# Designing a nanobody against GTP pyrophosphokinase

The surface this nanobody covers on GTP pyrophosphokinase from Pseudomonadota is a patch of helices bordered by loops. The structures and binding effects described here come from computation rather than experiment.

Target sequence: MNLQRAIEIALEAHKGALDKGGNPYILHPLRLMLQMDSEEEMIVAILHDVVEDSEKWSFDKLHKEGFSKKIINSLRSVTKENENEDYEKFIDRSVKDKIGRKVKIADISDNLDISRLKEVTDKDILRINKYKKALEKLKL

Starting nanobody: DVQLVESGGGLVQPGGSLRLSCAASESISGIIVLAWYRQGPGEQRELVAVIFLSGLAFYADSVKGRFTISRDNAKNMVYLLMSNLRPEDTAVYYCNRNANAPWGQGTQVTVSS

Folding the sequences together gives this model.
């Protein structure tokens, strides 16, 4: 179990990426990681977007790096299976994994912080409402 | 439980500098991530800077280029060197290993002309 290696992977995977506000994307998983209590939770938080956002990394590659089956399963619970997965079904999967639930709560809460947006559009309002509904389900 | 005690705050003029210190009650050489946060009047606590065991550091955009985080594992200390201070940097500053660990009392930084 290696938090330092997880951080290195996330830095590589998100190198050069920016969020919607133009800030380095890596700041998002870092904020999530800093909200976690255990090393396992921190590893899942820092890696939560790596498979989705990087063609270089897969669950199989993460397993070969030595991350446990428990960590890999938690990462699966917070990674969409494909672009077409129903959002409510995705949230239902996250709810069922103890670590995944905690990470997803932090993830959605971070995404709801509109102070980092330059402008709040109608599309942003729709996304905010979707996130608030998901957050209610995750906190039950 | 690692206790973290902040010090070094004070009243400074805009453009001034301060060095904040964070003393740990136990060894920090096994703590992968340490951070400084701040909370301004009526505001939520926000992440200011992060430092990893490797020495790699990250900063909030509002302080990038003006603040430098460092750690001295042998002395069990974390530092925040703040330069070119602005009135909006006025806050209570906290160090912690994550947002859920117990918070110290913090140290007040006031930037006022």
């Amino acid at each position: 179990m290696n938090l330092q290696r997880a951080i290195e992977i996330a830095l590589e995977a998100h190198k050069g990426a920016l969020d919607k506000g133009g800030n380095p994307y890596i700041l998002h998983p870092l904020r999530l990681m800093l909200q976690m209590d255990s090393e396992e939770e921190m590893i899942v938080a820092i890696l939560h977007d790596v498979v989705e956002d990087s063609e270089k990394w897969s669950f199989d590659k993460l397993h070969k790096e030595g991350f446990s089956k428990k960590i890999i399963n938690s990462l699966r619970s917070v990674t969409k299976e494909n672009e077409n997965e129903d959002y409510e079904k995705f949230i239902d999967r996250s709810v069922k994994d103890k670590i995944g639930r905690k990470v997803k709560i932090a993830d959605i809460s971070d995404n709801l912080d509109i102070s980092r947006l330059k402008e709040v559009t109608d599309k942003d309002i729709l996304r905010i409402n979707k996130y608030k509904k998901a957050l209610e389900k995750l906190k039950l | 439980d690692v206790q973290l005690v902040e010090s070094g705050g004070g009243l400074v003029q805009p453009g001034g500098s301060l060095r904040l210190s964070c003393a740990a009650s136990e060894s920090i050489s096994g703590i992968i991530v340490l951070a400084w946060y701040r909370q301004g009047p009526g505001e939520q606590r926000e992440l200011v800077a992060v430092i990893f065991l490797s020495g790699l550091a990250f900063y909030a955009d509002s302080v990038k280029g003006r603040f430098t985080i460092s750690r001295d594992n042998a002395k069990n200390m974390v530092y925040l060197l703040m330069s070119n201070l602005r009135p909006e940097d006025t806050a209570v500053y906290y160090c912690n290993r994550n947002a859920n660990a117990p918070w110290g009392q913090g140290t007040q930084v006031t930037v006022s002309s």

Numbering runs sequentially along each chain. Each mutant is made from, and compared with, the working design, meaning the best so far.

## Mutant 1

Problem: Does p.Arg97Ile + p.Asn98Asp compromise recognition of the target?

Solution: No, predicted recognition is about the same. These CDR3 positions originally lie by target Leu34. In a different pose, the Ile97 backbone and Asp98 hydrogen-bond to target Asn129, and Asp98 touches target Leu126. Neither edit is kept.

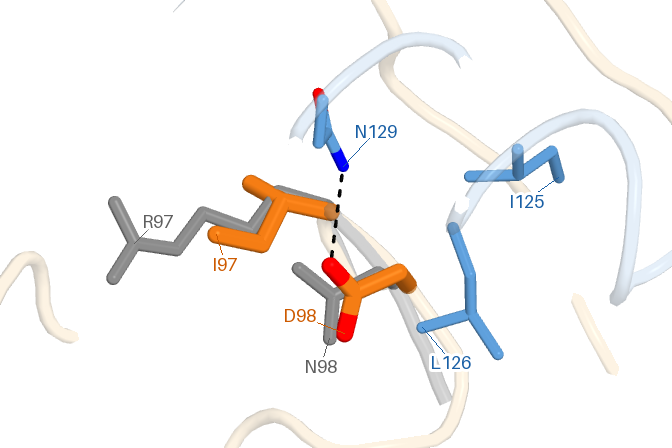
Edits p.Arg97Ile + p.Asn98Asp near target Ile125, Leu126 and Asn129, with the old binder overlaid on the new pose (old side chains gray, new orange, target blue). Only one of the repeated predictions is pictured each time, with dashes for its possible hydrogen bonds; only those that persist from model to model count as bonds in the text.

## Mutant 2

Problem: True or false: p.Phe58Ser strengthens binding to the target.

Solution: False; predicted binding gets far weaker. In CDR2, Phe58 covers target Leu11, Ile26 and Leu30, whereas the serine mutant yields no reliable pose. Small, polar serine probably cannot cover this hydrophobic patch, so Phe58 stays.

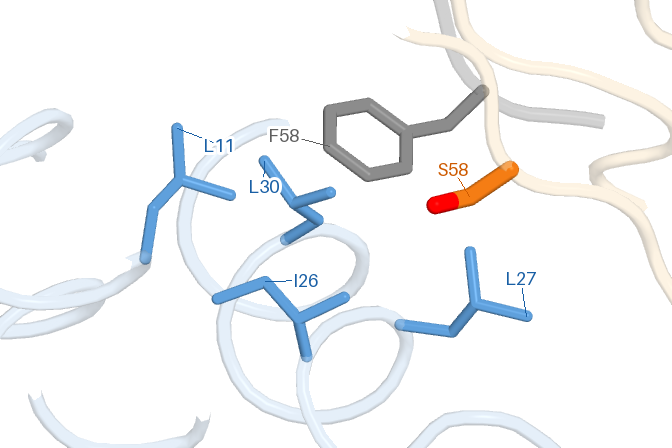
Edit p.Phe58Ser with target Leu11, Ile26, Leu27 and Leu30.

## Mutant 3

Problem: If p.Ile32Thr were the only difference from the working design, would binding remain the same?

Solution: Yes, it is predicted to stay about level. Both side chains at this CDR1 position rest against target Leu3, suggesting that threonine's branched shape suffices. Ile32 is retained.

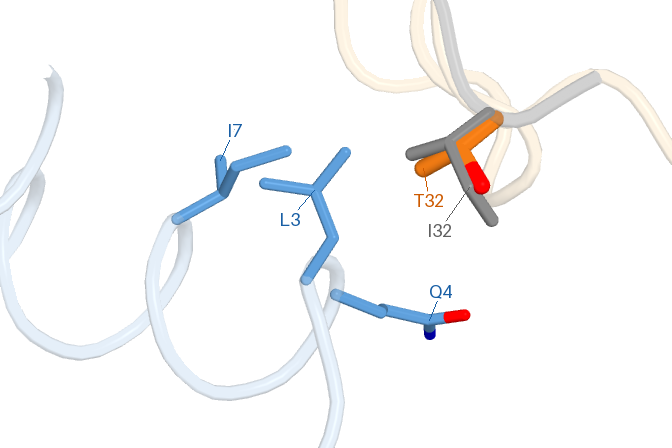
Edit p.Ile32Thr with target Leu3, Gln4 and Ile7.

## Mutant 4

Problem: Characterise the effect of p.Asn100Arg on binding.

Solution: Unfavourable: modelled binding suffers. In CDR3, Asn100 hydrogen-bonds to the target's Gln35 backbone and Asp37. Arginine keeps the backbone bond and forms a salt bridge with Asp37, so the contacts do not explain the loss. The edit is dropped.

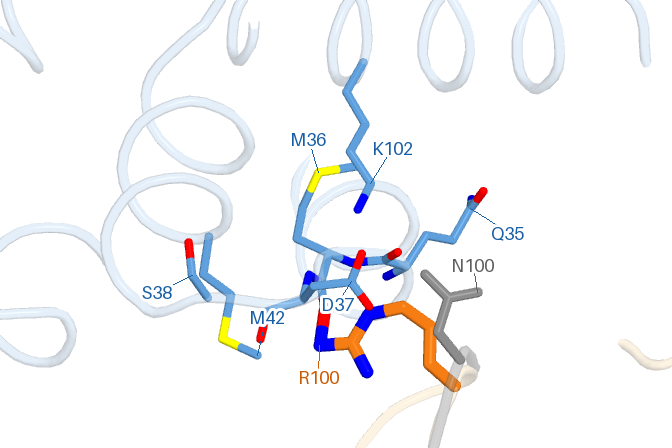
Edit p.Asn100Arg with target Gln35, Asp37 and Lys102.

## Mutant 5

Problem: Does p.Asn98Trp + p.Asn100His compromise recognition?

Solution: Yes, predicted recognition is severely compromised. The asparagines meet target Leu34, Gln35 and Asp37, but their replacements give no dependable pose. Rigid rings may fit poorly here, though neither edit can be blamed alone. Both are discarded.

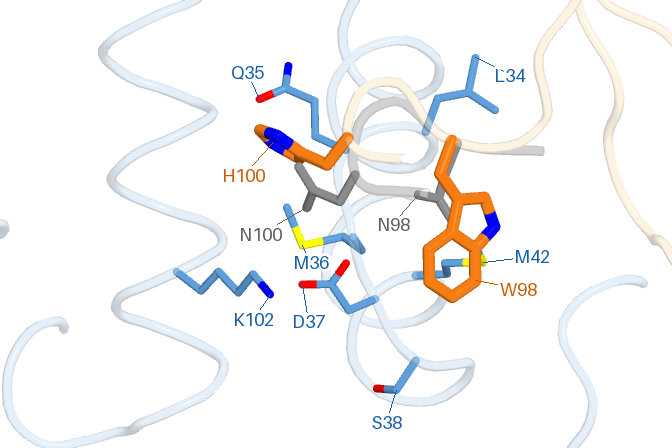
Edits p.Asn98Trp + p.Asn100His with target Leu34, Gln35 and Asp37.

## Mutant 6

Problem: True or false: p.Val33Ile strengthens binding.

Solution: False; computed binding gets weaker. Val33 in CDR1 nestles against target Met33 and Leu34. Isoleucine keeps Met33 but trades Leu34 for Ile7, suggesting that its extra carbon disturbs a close fit. Valine stays.

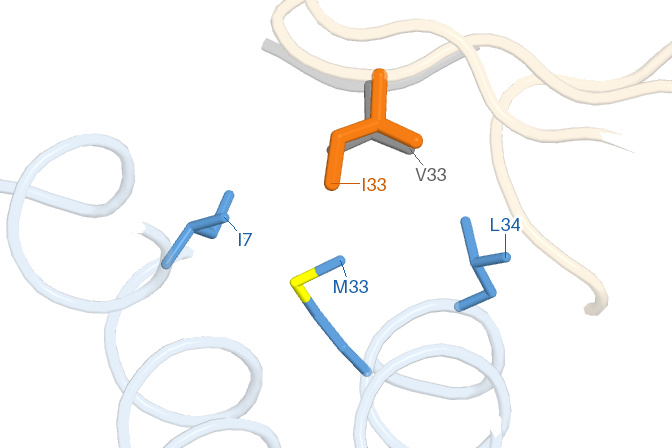
Edit p.Val33Ile with target Ile7, Met33 and Leu34.

## Mutant 7

Problem: If p.Asn98Lys + p.Asn100Lys were the only difference, would binding remain the same?

Solution: No, it is predicted to increase. Both lysines form salt bridges with target Asp37, replacing Asn98's contact with target Leu34 and Asn100's hydrogen bonds. Binder Ala99 now leans on Leu34. Charge pairing plausibly outweighs Lys100's closeness to positive target Lys102, although the edits' shares are unknown. This becomes the working design.

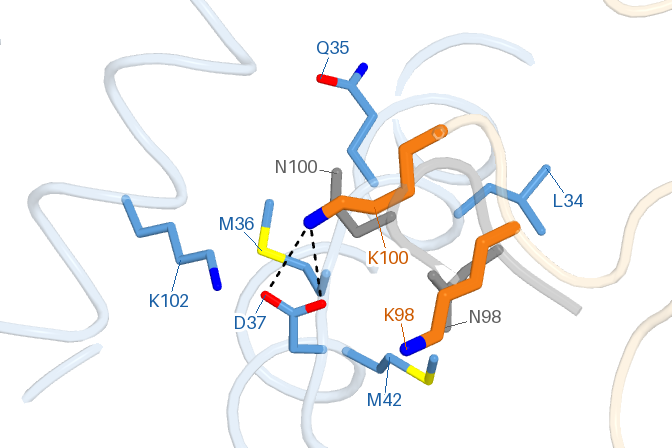
Edits p.Asn98Lys + p.Asn100Lys with target Leu34, Asp37 and Lys102.

## Mutant 8

Problem: Characterise the effect of p.Leu56Thr on binding.

Solution: Neutral: predicted binding is essentially unaltered. Leu56 in CDR2 only grazes target Leu11, so little seems lost when threonine makes no lasting contact. The edit is not adopted.

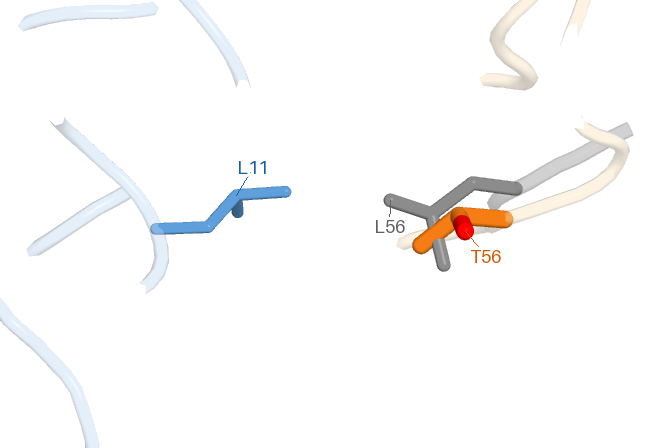
Edit p.Leu56Thr with target Leu11.

## Mutant 9

Problem: Does p.Ser54Asp + p.Tyr59Phe compromise recognition?

Solution: Yes, modelled recognition is compromised. In CDR2, aspartate loses Ser54's faint contact with target Gln4, while either ring at 59 just brushes target Leu27. Such marginal contacts leave the decline unexplained. Neither edit is kept.

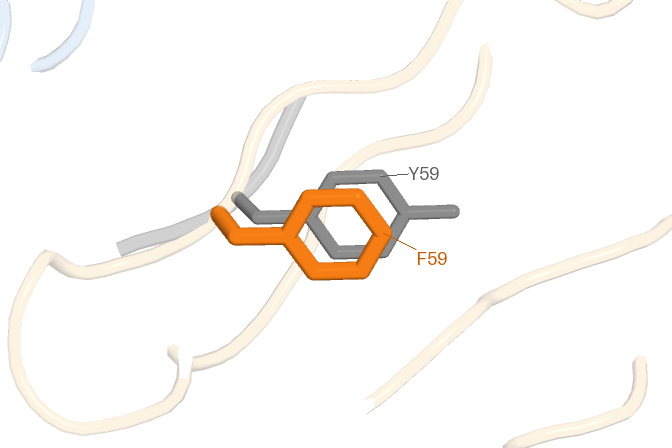
Edit p.Tyr59Phe, with no target residue close enough to be drawn.

## Mutant 10

Problem: True or false: p.Lys100Arg strengthens binding.

Solution: False; predicted binding gets weaker. Like lysine, arginine pairs with target Asp37 and sits near target Lys102. It adds a hydrogen bond to the target's Gln35 backbone, and binder Asp61 gains one with target Asn23. However, binder Ala99 shifts its packing from target Leu34 to Gln35, which may be the cost. Lys100 stays.

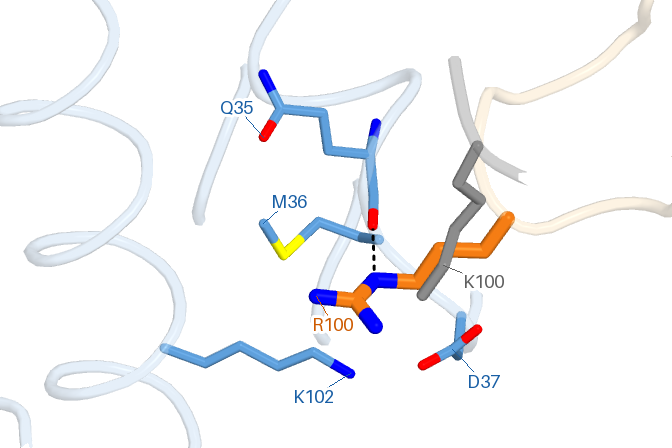
Edit p.Lys100Arg with target Gln35, Asp37 and Lys102.

## Mutant 11

Problem: If p.Phe58Val were the only difference, would binding remain the same?

Solution: No, it is predicted to increase greatly. Valine keeps target Ile26 and Leu30 and adds Leu27, while binder Phe52 takes over target Leu11. Binder Asp61 gains a backbone hydrogen bond with target Asn23, and Lys100 is no longer near target Lys102. Compact yet hydrophobic, unlike serine, valine probably lets the surfaces settle together. This becomes the working design.

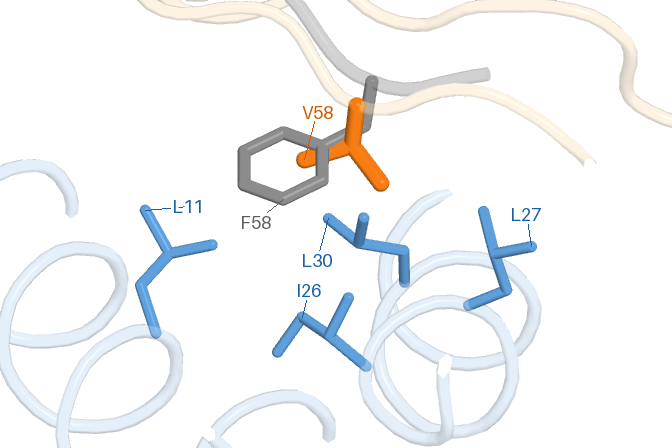
Edit p.Phe58Val with target Leu11, Ile26, Leu27 and Leu30.

## Mutant 12

Problem: Characterise the effect of p.Gly55Asp + p.Lys98Gly on binding.

Solution: Unfavourable: computed binding suffers. CDR2 position 55 makes no persistent contact either way. Lys98 by now hydrogen-bonds to the target's Asp37 backbone, whereas glycine merely skims target Leu34. Binder Val58 and Ala99 lose contact with target Leu30 and Leu34, respectively, though binder Val50 gains Leu30 and Lys100 presses against Asp37. Losing lysine is the likelier cause, but it is not isolated. Both edits are dropped.

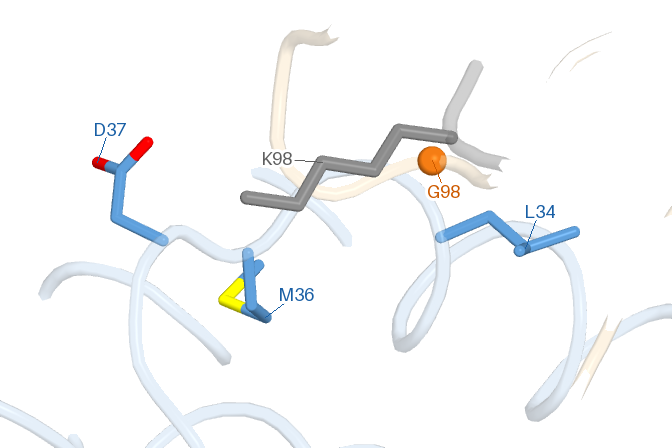
Edit p.Lys98Gly with target Leu34, Met36 and Asp37.

## Mutant 13

Problem: Does p.Ala99Glu compromise recognition?

Solution: Yes, predicted recognition is compromised. Both residues at this CDR3 position touch target Leu34 and share a backbone-to-backbone hydrogen bond with it. The contacts offer no explanation, though a charge beside leucine may be costly. Ala99 stays.

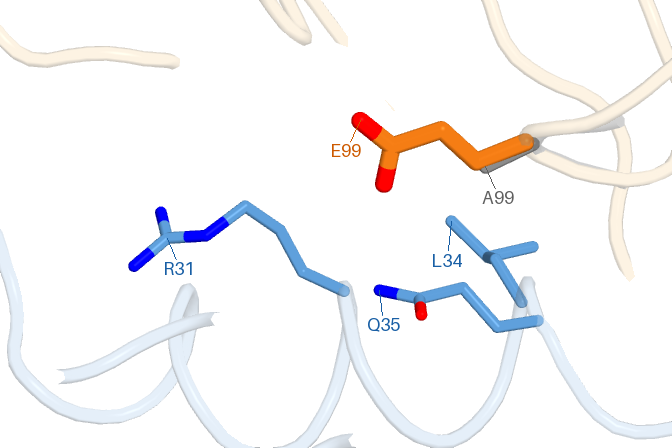
Edit p.Ala99Glu with target Arg31, Leu34 and Gln35.

## Mutant 14

Problem: True or false: p.Leu53Ile + p.Leu56Gly strengthens binding.

Solution: True, modelled binding improves. In CDR2, Ile53 sits against target Gln4, which leucine hardly reaches. Glycine gives up the contact with target Leu11 that Leu56 has by now developed. Closer packing at 53 or a freer backbone at 56 could be responsible. Both edits enter the working design.

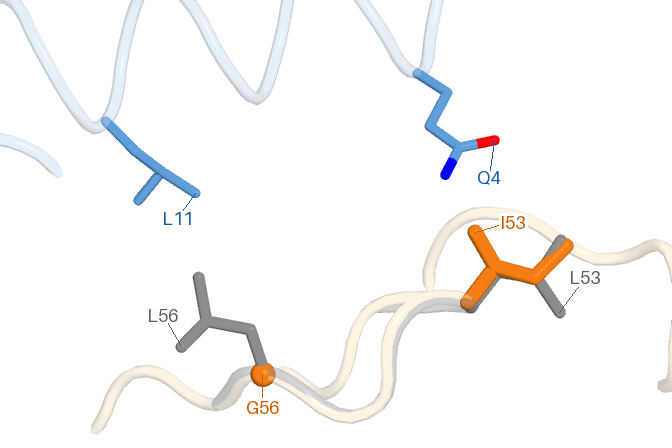
Edits p.Leu53Ile + p.Leu56Gly with target Gln4 and Leu11.

## Mutant 15

Problem: If p.Val58Tyr were the only difference, would binding remain the same?

Solution: No, it is predicted to fall sharply. Tyrosine keeps target Ile26 and reaches Leu11, but loses Leu27 and Leu30. As with phenylalanine, a large ring appears to fit less well than valine, which stays.

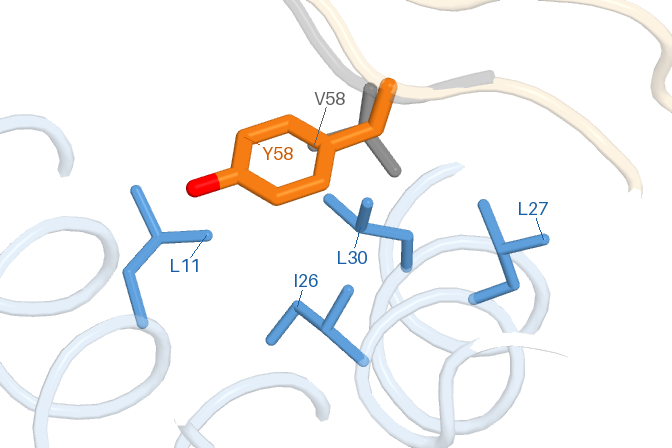
Edit p.Val58Tyr with target Leu11, Ile26, Leu27 and Leu30.

## Mutant 16

Problem: Characterise the effect of p.Ile53Glu + p.Lys100Arg on binding.

Solution: Unfavourable: predicted binding suffers. Glutamate loosens the contact with target Gln4. Arginine keeps the salt bridge to target Asp37 but approaches target Lys102, and binder Lys98 replaces Ala99 against target Leu34. Arginine's earlier results make it a suspect, though glutamate may contribute. Neither is kept.

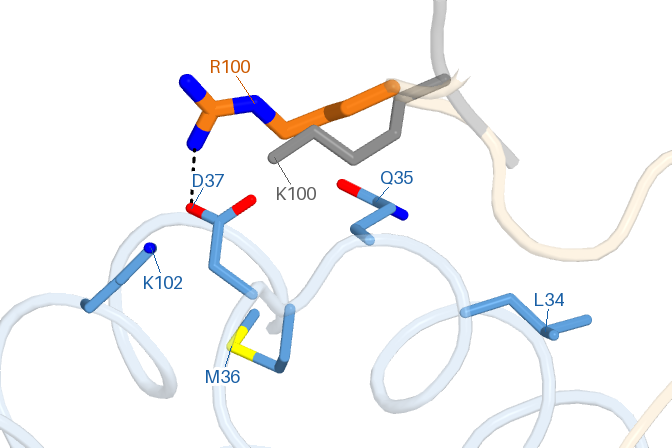
Edit p.Lys100Arg with target Leu34, Asp37 and Lys102.

## Mutant 17

Problem: Does p.Phe52Ser + p.Arg97Phe compromise recognition?

Solution: Yes, computed recognition is severely compromised, and no credible pose emerges. Phe52 in CDR2 spans target Ile7, Leu11 and Leu30, while Arg97 scarcely meets target Leu34. Losing the ring at 52 is the probable cause, although the edits are not tested separately. Both are discarded.

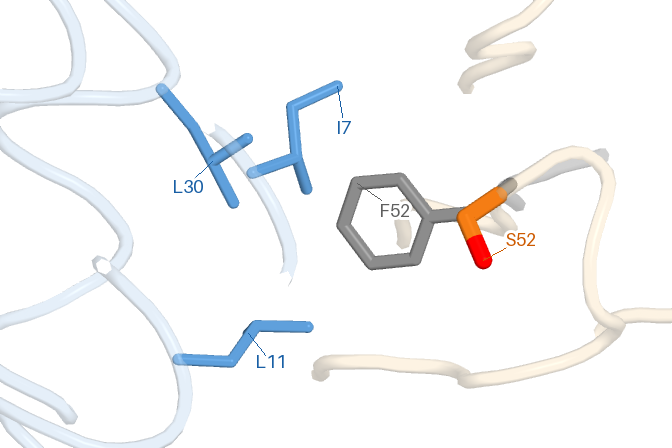
Edit p.Phe52Ser with target Ile7, Leu11 and Leu30.

## What the target wants

The best design is mutant 14, carrying p.Leu53Ile + p.Leu56Gly + p.Phe58Val + p.Asn98Lys + p.Asn100Lys. It is predicted to bind far better than the starting nanobody, with a confidently modelled interface.

Final nanobody: DVQLVESGGGLVQPGGSLRLSCAASESISGIIVLAWYRQGPGEQRELVAVIFISGGAVYADSVKGRFTISRDNAKNMVYLLMSNLRPEDTAVYYCNRKAKAPWGQGTQVTVSS

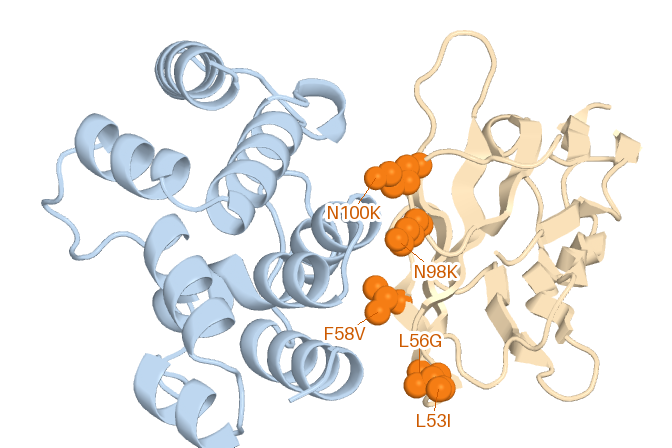
The final complex, with the target pale blue, the binder pale orange and side chains that differ from the start as orange spheres.

The predictions favour well-fitted hydrophobic side chains over the target's helices. Binder Phe52 covers target Ile7, Leu11 and Leu30, compact Val58 meets target Ile26, Leu27 and Leu30, and Val33 fits target Met33 and Leu34. Binder Ile53, introduced alongside Gly56, rests on target Gln4.

Toward the neighbouring loop, they favour small Ala99 against target Leu34, flanked by lysines: binder Lys98 hydrogen-bonds to the backbone of target Met36 and Asp37, and Lys100 pairs with Asp37's charge. Binder positions 32 and 56 appear more tolerant.

The predictions argue against serine or aromatic rings at binder position 58, isoleucine at 33, glutamate at 99 and arginine at 100. On the weaker evidence of paired edits, they also discourage removing Phe52 or Lys98, or placing rings at 98 and 100 together.